Side chains at the interface of a minibinder for Gordonia gamma-glutamylcyclotransferase

Our target is gamma-glutamylcyclotransferase from Gordonia: MSDVDGELTRPSDTAGRHLVVAVGSNASPEVMRTKLARVATGEPGPPMARVTVSHLAVGHSAHVSARGYIPAAPYHAPEATLHAVGAWLTDAEATMLDHTEPNYRRMELSARDHPGIHDTAASFWVYVSLHGVLADPDADPVPLGTQAEIFDWLGTRIADHALRGPTTEVCRRLADPRVGARVSASMRSAGLSRPATLPLPDLETGSAPR

Our starting design is a helical minibinder of 75 residues: MTEDEKDLLKYIKEEAKLAKSPEDLFDLASQVISMLGGKATKAMKKELEKTRKKAAKKFGENSALARTLKILASS

In silico complex, binder last:
């Protein structure tokens, strides 16, 4: 019954791998092994360790997931220091992870703009929500909290009975695709979605709209 | 345990019964992490271990749910 997911150990050799800073369930080594299809084979997941990154924070994505919860999402926070879990993925592993993240886009961020503990990499990857992050109008994004906390926050701002009551009952209601879509739309119409304000790759933005 | 923790344990068990695929178990595991927020009490961790044993028996020790519950129970 050996458990290979208990230790987060910084790799000494990252050749062929890119750092991905994980902000939600991907910070779990077991979820990562599952997403990379390594559970059935018993293989270890990618190297994972705690990392510290400047000018990033984690809030909530402005959407309802298919399971009926409000997932985590990173955002630019000039005054913040983020303590997170990093994973060093090959290009193939990152492609696999991308397929599990249809509500996010993998973005490259510069270590110049977001300095961290590992100074040997010029950039790192993070999954940025396609829906933005939750915030009051004209306010900073709501910091990541529990589902109970974010359901309470939403419930005082969106008049929808799906958001009332115990957290598990709310999750069940929101897992109905029609209800989840309605609440996600209410987030937008109530003005509760803000851009993550994270850099997009500028290499192709001169010709493509975002 | 708090009422919220009791509700979450019941939720995990009920949703696990409805899982039809490995993807369903993976999604449930991810949700559980988000719902706990790293704040499980000692009593909750003990119940998570009991739930892990049941999940392992039903879905296998290497299932996403069983392994995630193992991590959460030992954190």

Every structure and outcome here is computed, and no binding has been measured.

Let's get to know the site. The binder's second helix lies against Arg67 and Tyr69 in a target loop, and extends to the target's Ser25, Val31, Thr34, Gln147 and Cys171. The first helix sets Tyr11 against target Thr168 and Arg172, while its Glu14 and Glu15 form salt bridges with the target's arginines. The fourth helix meets target Glu30 and Thr34. Both chains have an Arg67, so watch which is which. We compare each mutant with the working design, meaning the best sequence so far.

We begin in the binder's fourth helix, with Ala64 to Pro. Once this mutation is in the sequence, predicted affinity is about unchanged. Alanine rests against target Thr34, whereas proline only grazes it. Proline often disturbs a helix, but this position seems to tolerate both the ring and the looser contact. We keep alanine.

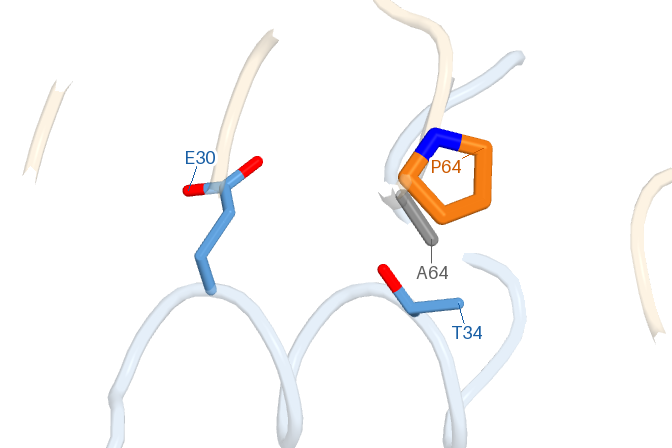
Ala64 to Pro beside target Glu30 and Thr34, with the old side chain in gray, the new one in orange and target residues in blue. Throughout, dashed lines are the polar contacts of just the one model drawn; the description keeps to bonds found in a majority of the models.

Gln31 to Glu, in the second helix, leaves the binder far weaker in the prediction. Glutamine lies against target Arg67 and Tyr69 and hydrogen bonds to that arginine, including its backbone. The mutant cannot be placed reliably on the target. Glutamate has nearly the same shape but lacks the amide's hydrogen bond donor, which may be what matters. Gln31 stays.

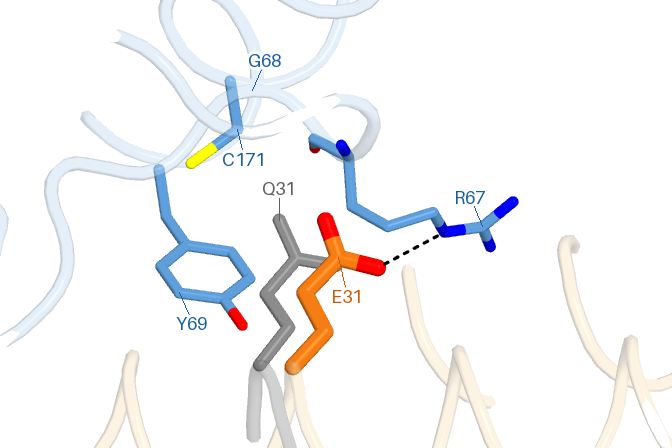
Gln31 to Glu, with target Arg67, Gly68, Tyr69 and Cys171.

The Lys39 to Glu mutant, altered in a binder loop, looks like a worse binder than the working design when modelled. Neither side chain holds a steady contact with the target, although elsewhere binder Tyr11 loses its hydrogen bond to target Arg67. A negative charge might be unwelcome near target Glu149, but the contacts don't settle the cause. We keep lysine.

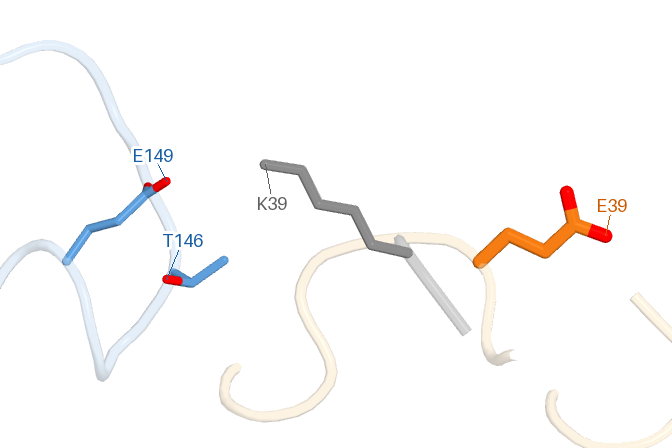
Lys39 to Glu, with target Thr146 and Glu149.

Now take three binder mutations together: Tyr11 to Val, Phe26 to Gln and Asp27 to Ala. With these in place, affinity is expected to be far lower, and no dependable binding arrangement emerges. Tyr11 originally touches target Arg67, Thr168 and Arg172, Phe26 covers target Val31, Thr34 and Lys35, and Asp27 leans on target Arg67. Shrinking them all plausibly removes too much support, but we can't blame any single mutation. None is carried forward.

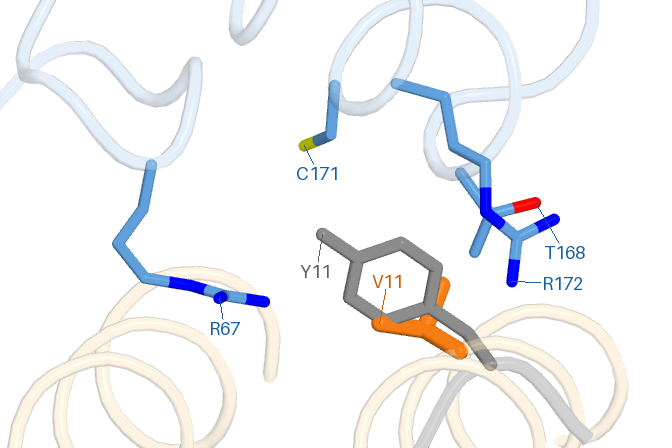
Tyr11 to Val, with the mutant laid onto the earlier design's pose beside target Arg67, Thr168, Cys171 and Arg172.

Asn62 to Asp, in a binder loop, leaves us with a predicted binder of about equal strength. Asparagine just brushes target Val39, and aspartate just brushes target Glu30. Binder Ile71 picks up a contact with target Val4, to no evident benefit. Position 62 is probably too peripheral for the charge to matter much, and we stay with asparagine.

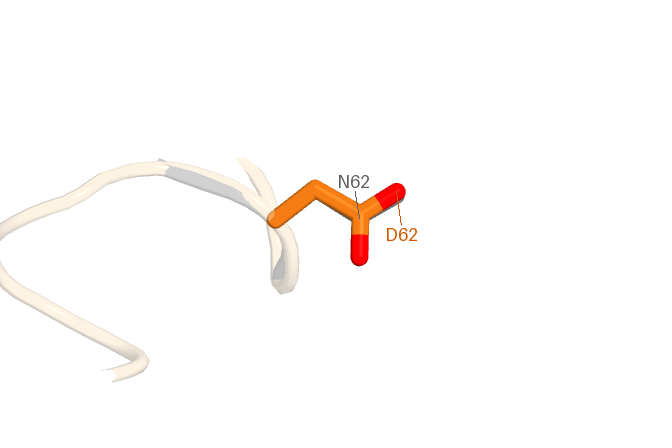
Asn62 to Asp, with the old binder laid onto the new pose and no target residue close enough to draw.

The Met35 to Gly mutant looks, by computation, like a far worse binder than the working design. Methionine reaches from the binder's second helix to target Gln147 and Cys171. Glycine has no side chain to fill that space, and it also makes helices more flexible. Either effect could explain why the mutant finds no convincing position on the target. We set it aside.

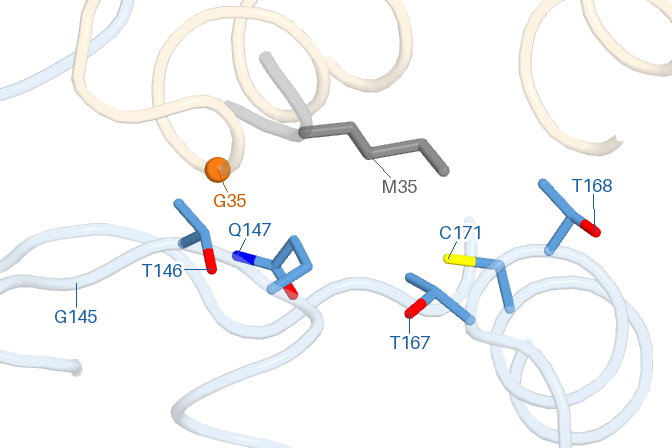
Met35 to Gly, with the mutant laid onto the earlier design's pose near target Gln147, Thr168 and Cys171.

Once Ser30 to His is in the binder's second helix, predicted affinity is lower. Serine makes only glancing contact with target Ser25, Val31 and Tyr69. Histidine gains a hydrogen bond to that tyrosine, but binder Tyr11 loses its bond to target Arg67, and binder Phe26 comes away from target Val31. The larger ring seems to make its own contact at its neighbours' expense, so serine remains.

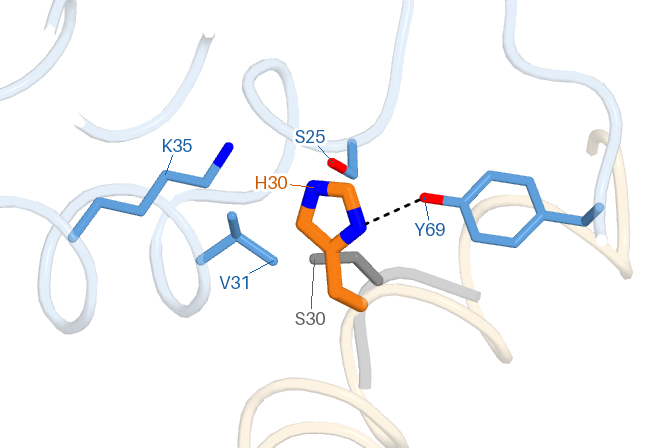
Ser30 to His, with target Ser25, Val31, Lys35 and Tyr69.

Ile71 to His, in the fourth helix, is predicted to leave the binder about as good as before. Isoleucine skims target Asp5, Ser28 and Glu30, and histidine skims target Pro29, so little is at stake locally. The hydrogen bond from binder Tyr11 to target Arg67 disappears here too, which suggests that losing it is not enough to explain the earlier setbacks. We keep isoleucine.

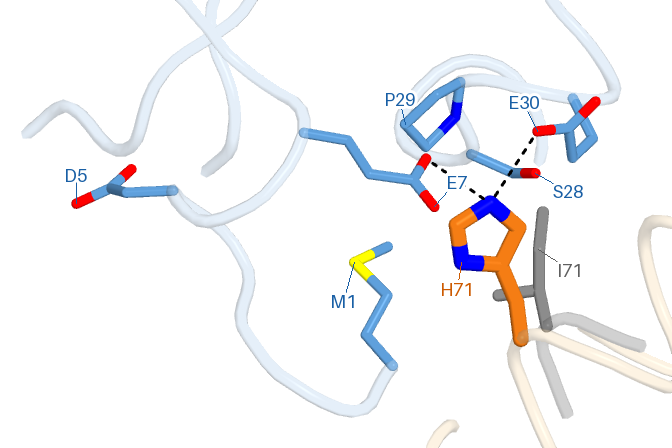
Ile71 to His, with target Asp5, Ser28, Pro29 and Glu30 among the residues drawn.

The Leu8 to Ile mutant looks like a better binder than the working design in the prediction. Both side chains, on the binder's first helix, sit at the very edge of contact with target Thr168. Elsewhere, binder Ser34 now presses against target Gln147. Moving the branch point may subtly adjust how the helices sit, though the local contacts don't explain the gain. Ile8 joins the working design.

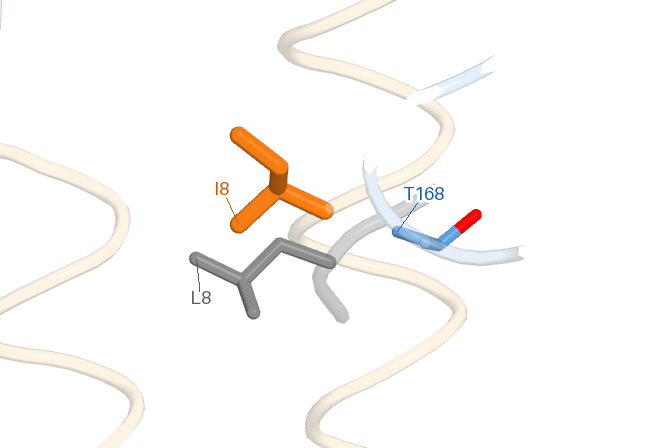
Leu8 to Ile, with target Thr168.

Next we combine Met35 to Ile, Gly37 to Ala and the binder's own Arg67 to Gln. Once these are in the sequence, computed affinity is higher. Met35 lies against target Gln147 and Thr168 at this stage; isoleucine meets Gln147 and Cys171, and its backbone hydrogen bonds to the backbone of Gln147. In the adjoining binder loop, glycine hardly reaches target Thr146, whereas alanine nestles against Gly145 and Thr146. Binder Gln67 keeps the arginine's contact with target Glu30 but gives up its salt bridge to target Glu7.

A closer fit along target Gly145 to Gln147 is a reasonable explanation, but no mutant separates the contributions. We carry all three mutations forward.

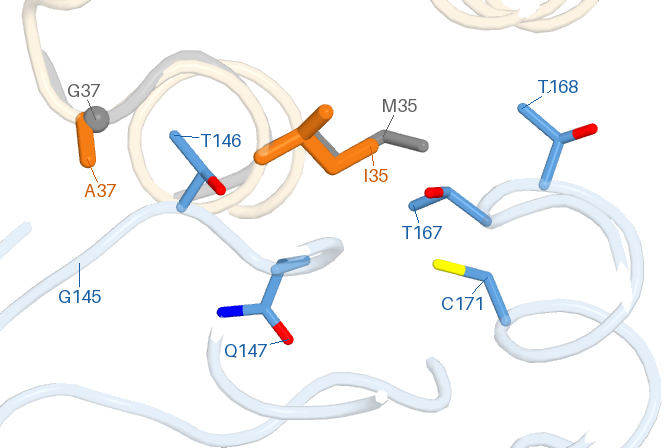
Met35 to Ile and Gly37 to Ala, with target Gly145, Thr146, Gln147 and Cys171.

Ile35 to Tyr leaves the binder far weaker, according to the prediction. Where isoleucine fits against target Gln147 and Cys171 and makes its backbone hydrogen bond, tyrosine yields no trustworthy complex. Recall that glycine also fares badly here. The space seems to suit a medium-sized hydrophobic side chain, with a rigid aromatic ring being too much. Ile35 stays.

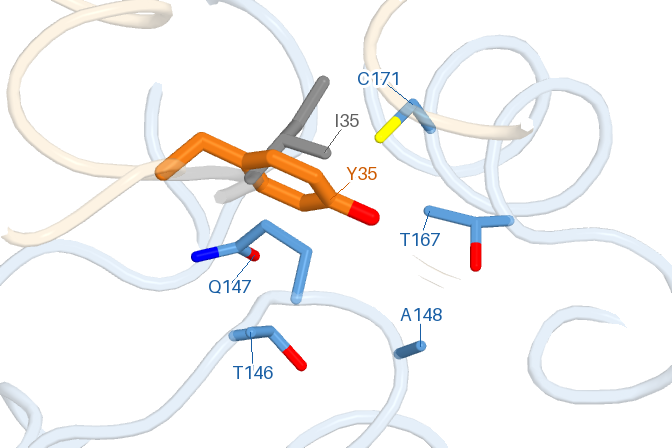
Ile35 to Tyr, with target Thr146, Gln147, Ala148, Thr167 and Cys171.

We return to binder Ser30 to His, now in the updated sequence, and the modelled mutant looks like a far worse binder than the working design. Serine here hydrogen bonds to target Ser25. Histidine trades that bond for packing against target Ser25 and Val31. It loses in both backgrounds, probably through its bulk, and may cost more this time because serine has a bond to give up. We keep serine.

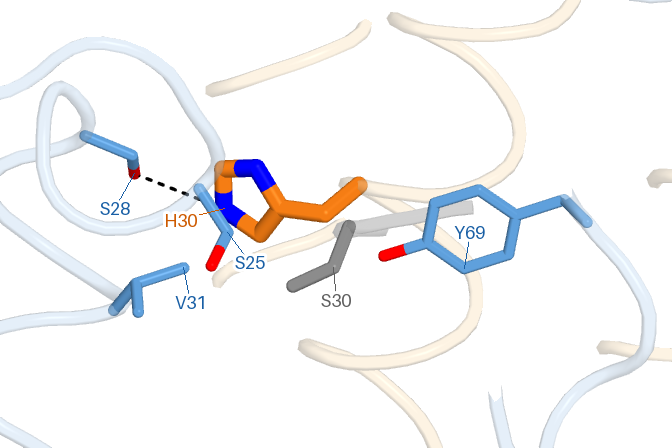
Ser30 to His, with target Ser25, Ser28, Val31 and Tyr69.

With Ala37 to Phe in the binder's loop, affinity is expected to be far lower. Alanine sits close against target Gly145 and Thr146, and with phenylalanine the binder's placement becomes uncertain. A surface that accommodates a methyl group at such short range probably has no room for a benzyl group. Alanine remains.

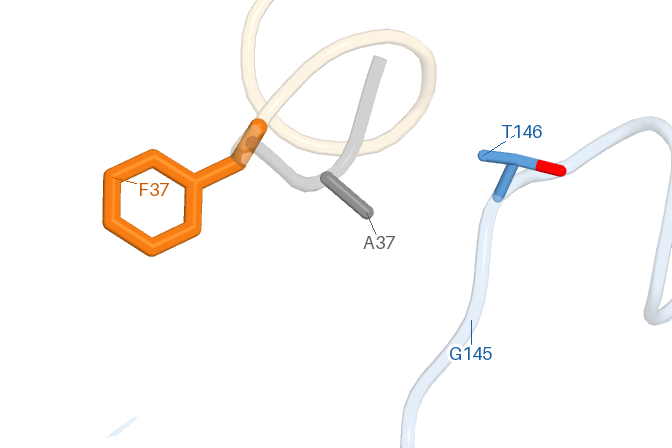
Ala37 to Phe, with the mutant laid onto the earlier design's pose beside target Gly145 and Thr146.

Gln31 to Glu, made in the current working design, again leaves the binder far weaker in the prediction. This time we have contacts to inspect. Glutamate still lies against target Arg67 and Tyr69, and even forms a salt bridge with the arginine, but glutamine's hydrogen bonds are gone, including the one to the target backbone. A charged carboxylate cannot donate to a backbone carbonyl, and attraction between opposite charges apparently doesn't make up the difference. We keep glutamine.

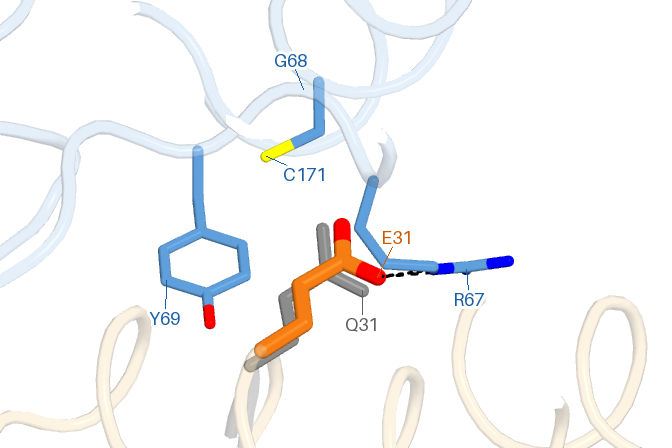
Gln31 to Glu, beside target Arg67, Gly68, Tyr69 and Cys171.

The Phe26 to Ala mutant, changed in the binder's second helix, is computed to be a better binder than the working design. Phenylalanine spreads over target Val31, Thr34 and Lys35, while alanine touches only Thr34. Lost contact does not by itself explain a gain. Perhaps the ring crowds this target helix, or perhaps alanine's strong helical preference steadies the binder. Ala26 enters the working design.

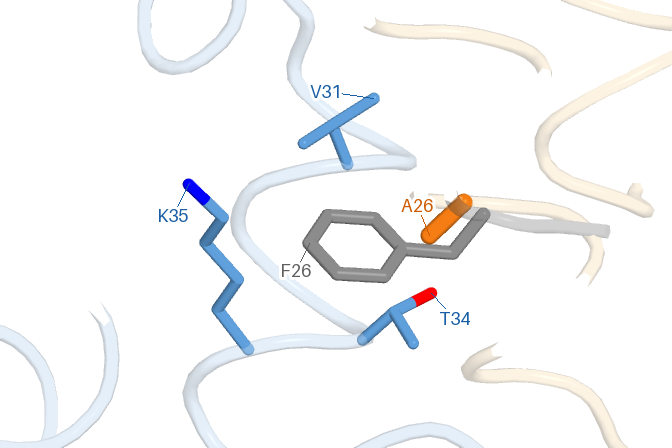
Phe26 to Ala, with target Val31, Thr34 and Lys35.

Once Ala26 to Tyr is in the binder, predicted affinity is lower. Tyrosine keeps the contact with target Thr34 and adds Lys35, and binder Ala64 also meets Thr34. Farther off, the backbone hydrogen bond to target Gln147 shifts from binder Ile35 to Ser34, and binder Ala37 loses touch with target Gly145. Both aromatic residues thus trail alanine, suggesting that bulk here changes how the whole helix is seated. We keep alanine.

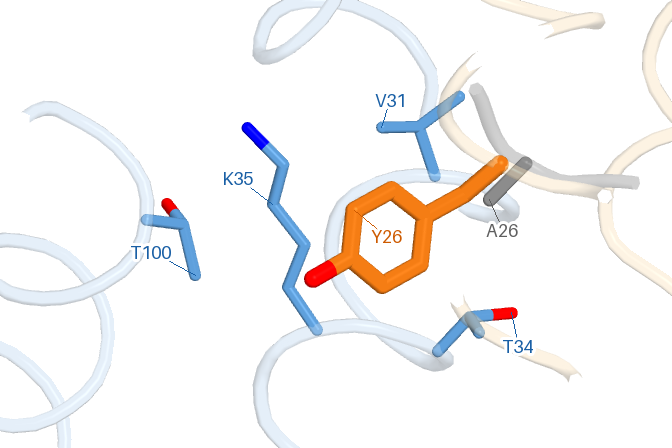
Ala26 to Tyr, with target Val31, Thr34, Lys35 and Thr100.

The best design overall carries Leu8 to Ile, Phe26 to Ala, Met35 to Ile, Gly37 to Ala and Arg67 to Gln. Its interface is modelled with confidence, and it is predicted to bind far better than the start.

Here is its sequence: MTEDEKDILKYIKEEAKLAKSPEDLADLASQVISILAGKATKAMKKELEKTRKKAAKKFGENSALAQTLKILASS

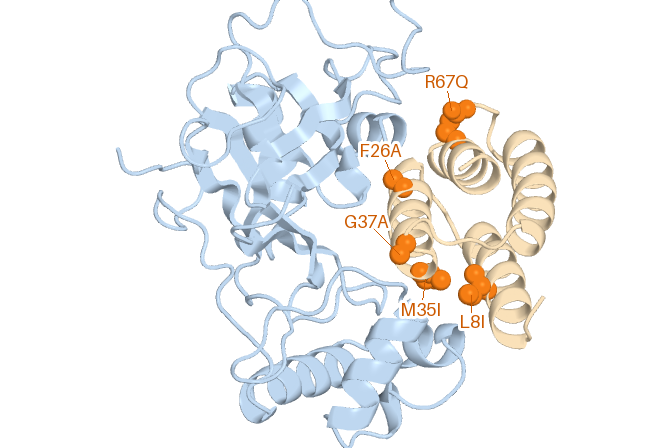
The whole final complex, with the target in pale blue, the binder in pale orange and the side chains that differ from the start as orange spheres.

So what does this target want from a binder? At the centre, the predictions favor a neutral amide at binder position 31, able to hydrogen bond to target Arg67 and its backbone. They favor a medium-sized hydrophobic residue at binder position 35, against target Gln147. Around these they favor small binder side chains: alanine at 26 against target Thr34, serine at 30 bonding to target Ser25, and alanine at 37 against target Gly145 and Thr146. Isoleucine is preferred to leucine at binder position 8, for reasons that remain unclear.

The favored design also keeps Tyr11 against target Thr168 and Arg172, Glu14 and Glu15 paired with the target's arginines, and Lys39 in a salt bridge with target Glu149, though of these only Lys39 is tested alone. The predictions argue against glutamate at binder positions 31 and 39, glycine at 35, and bulky rings at 26, 30, 35 and 37, even where the new side chain offers an attractive contact of its own.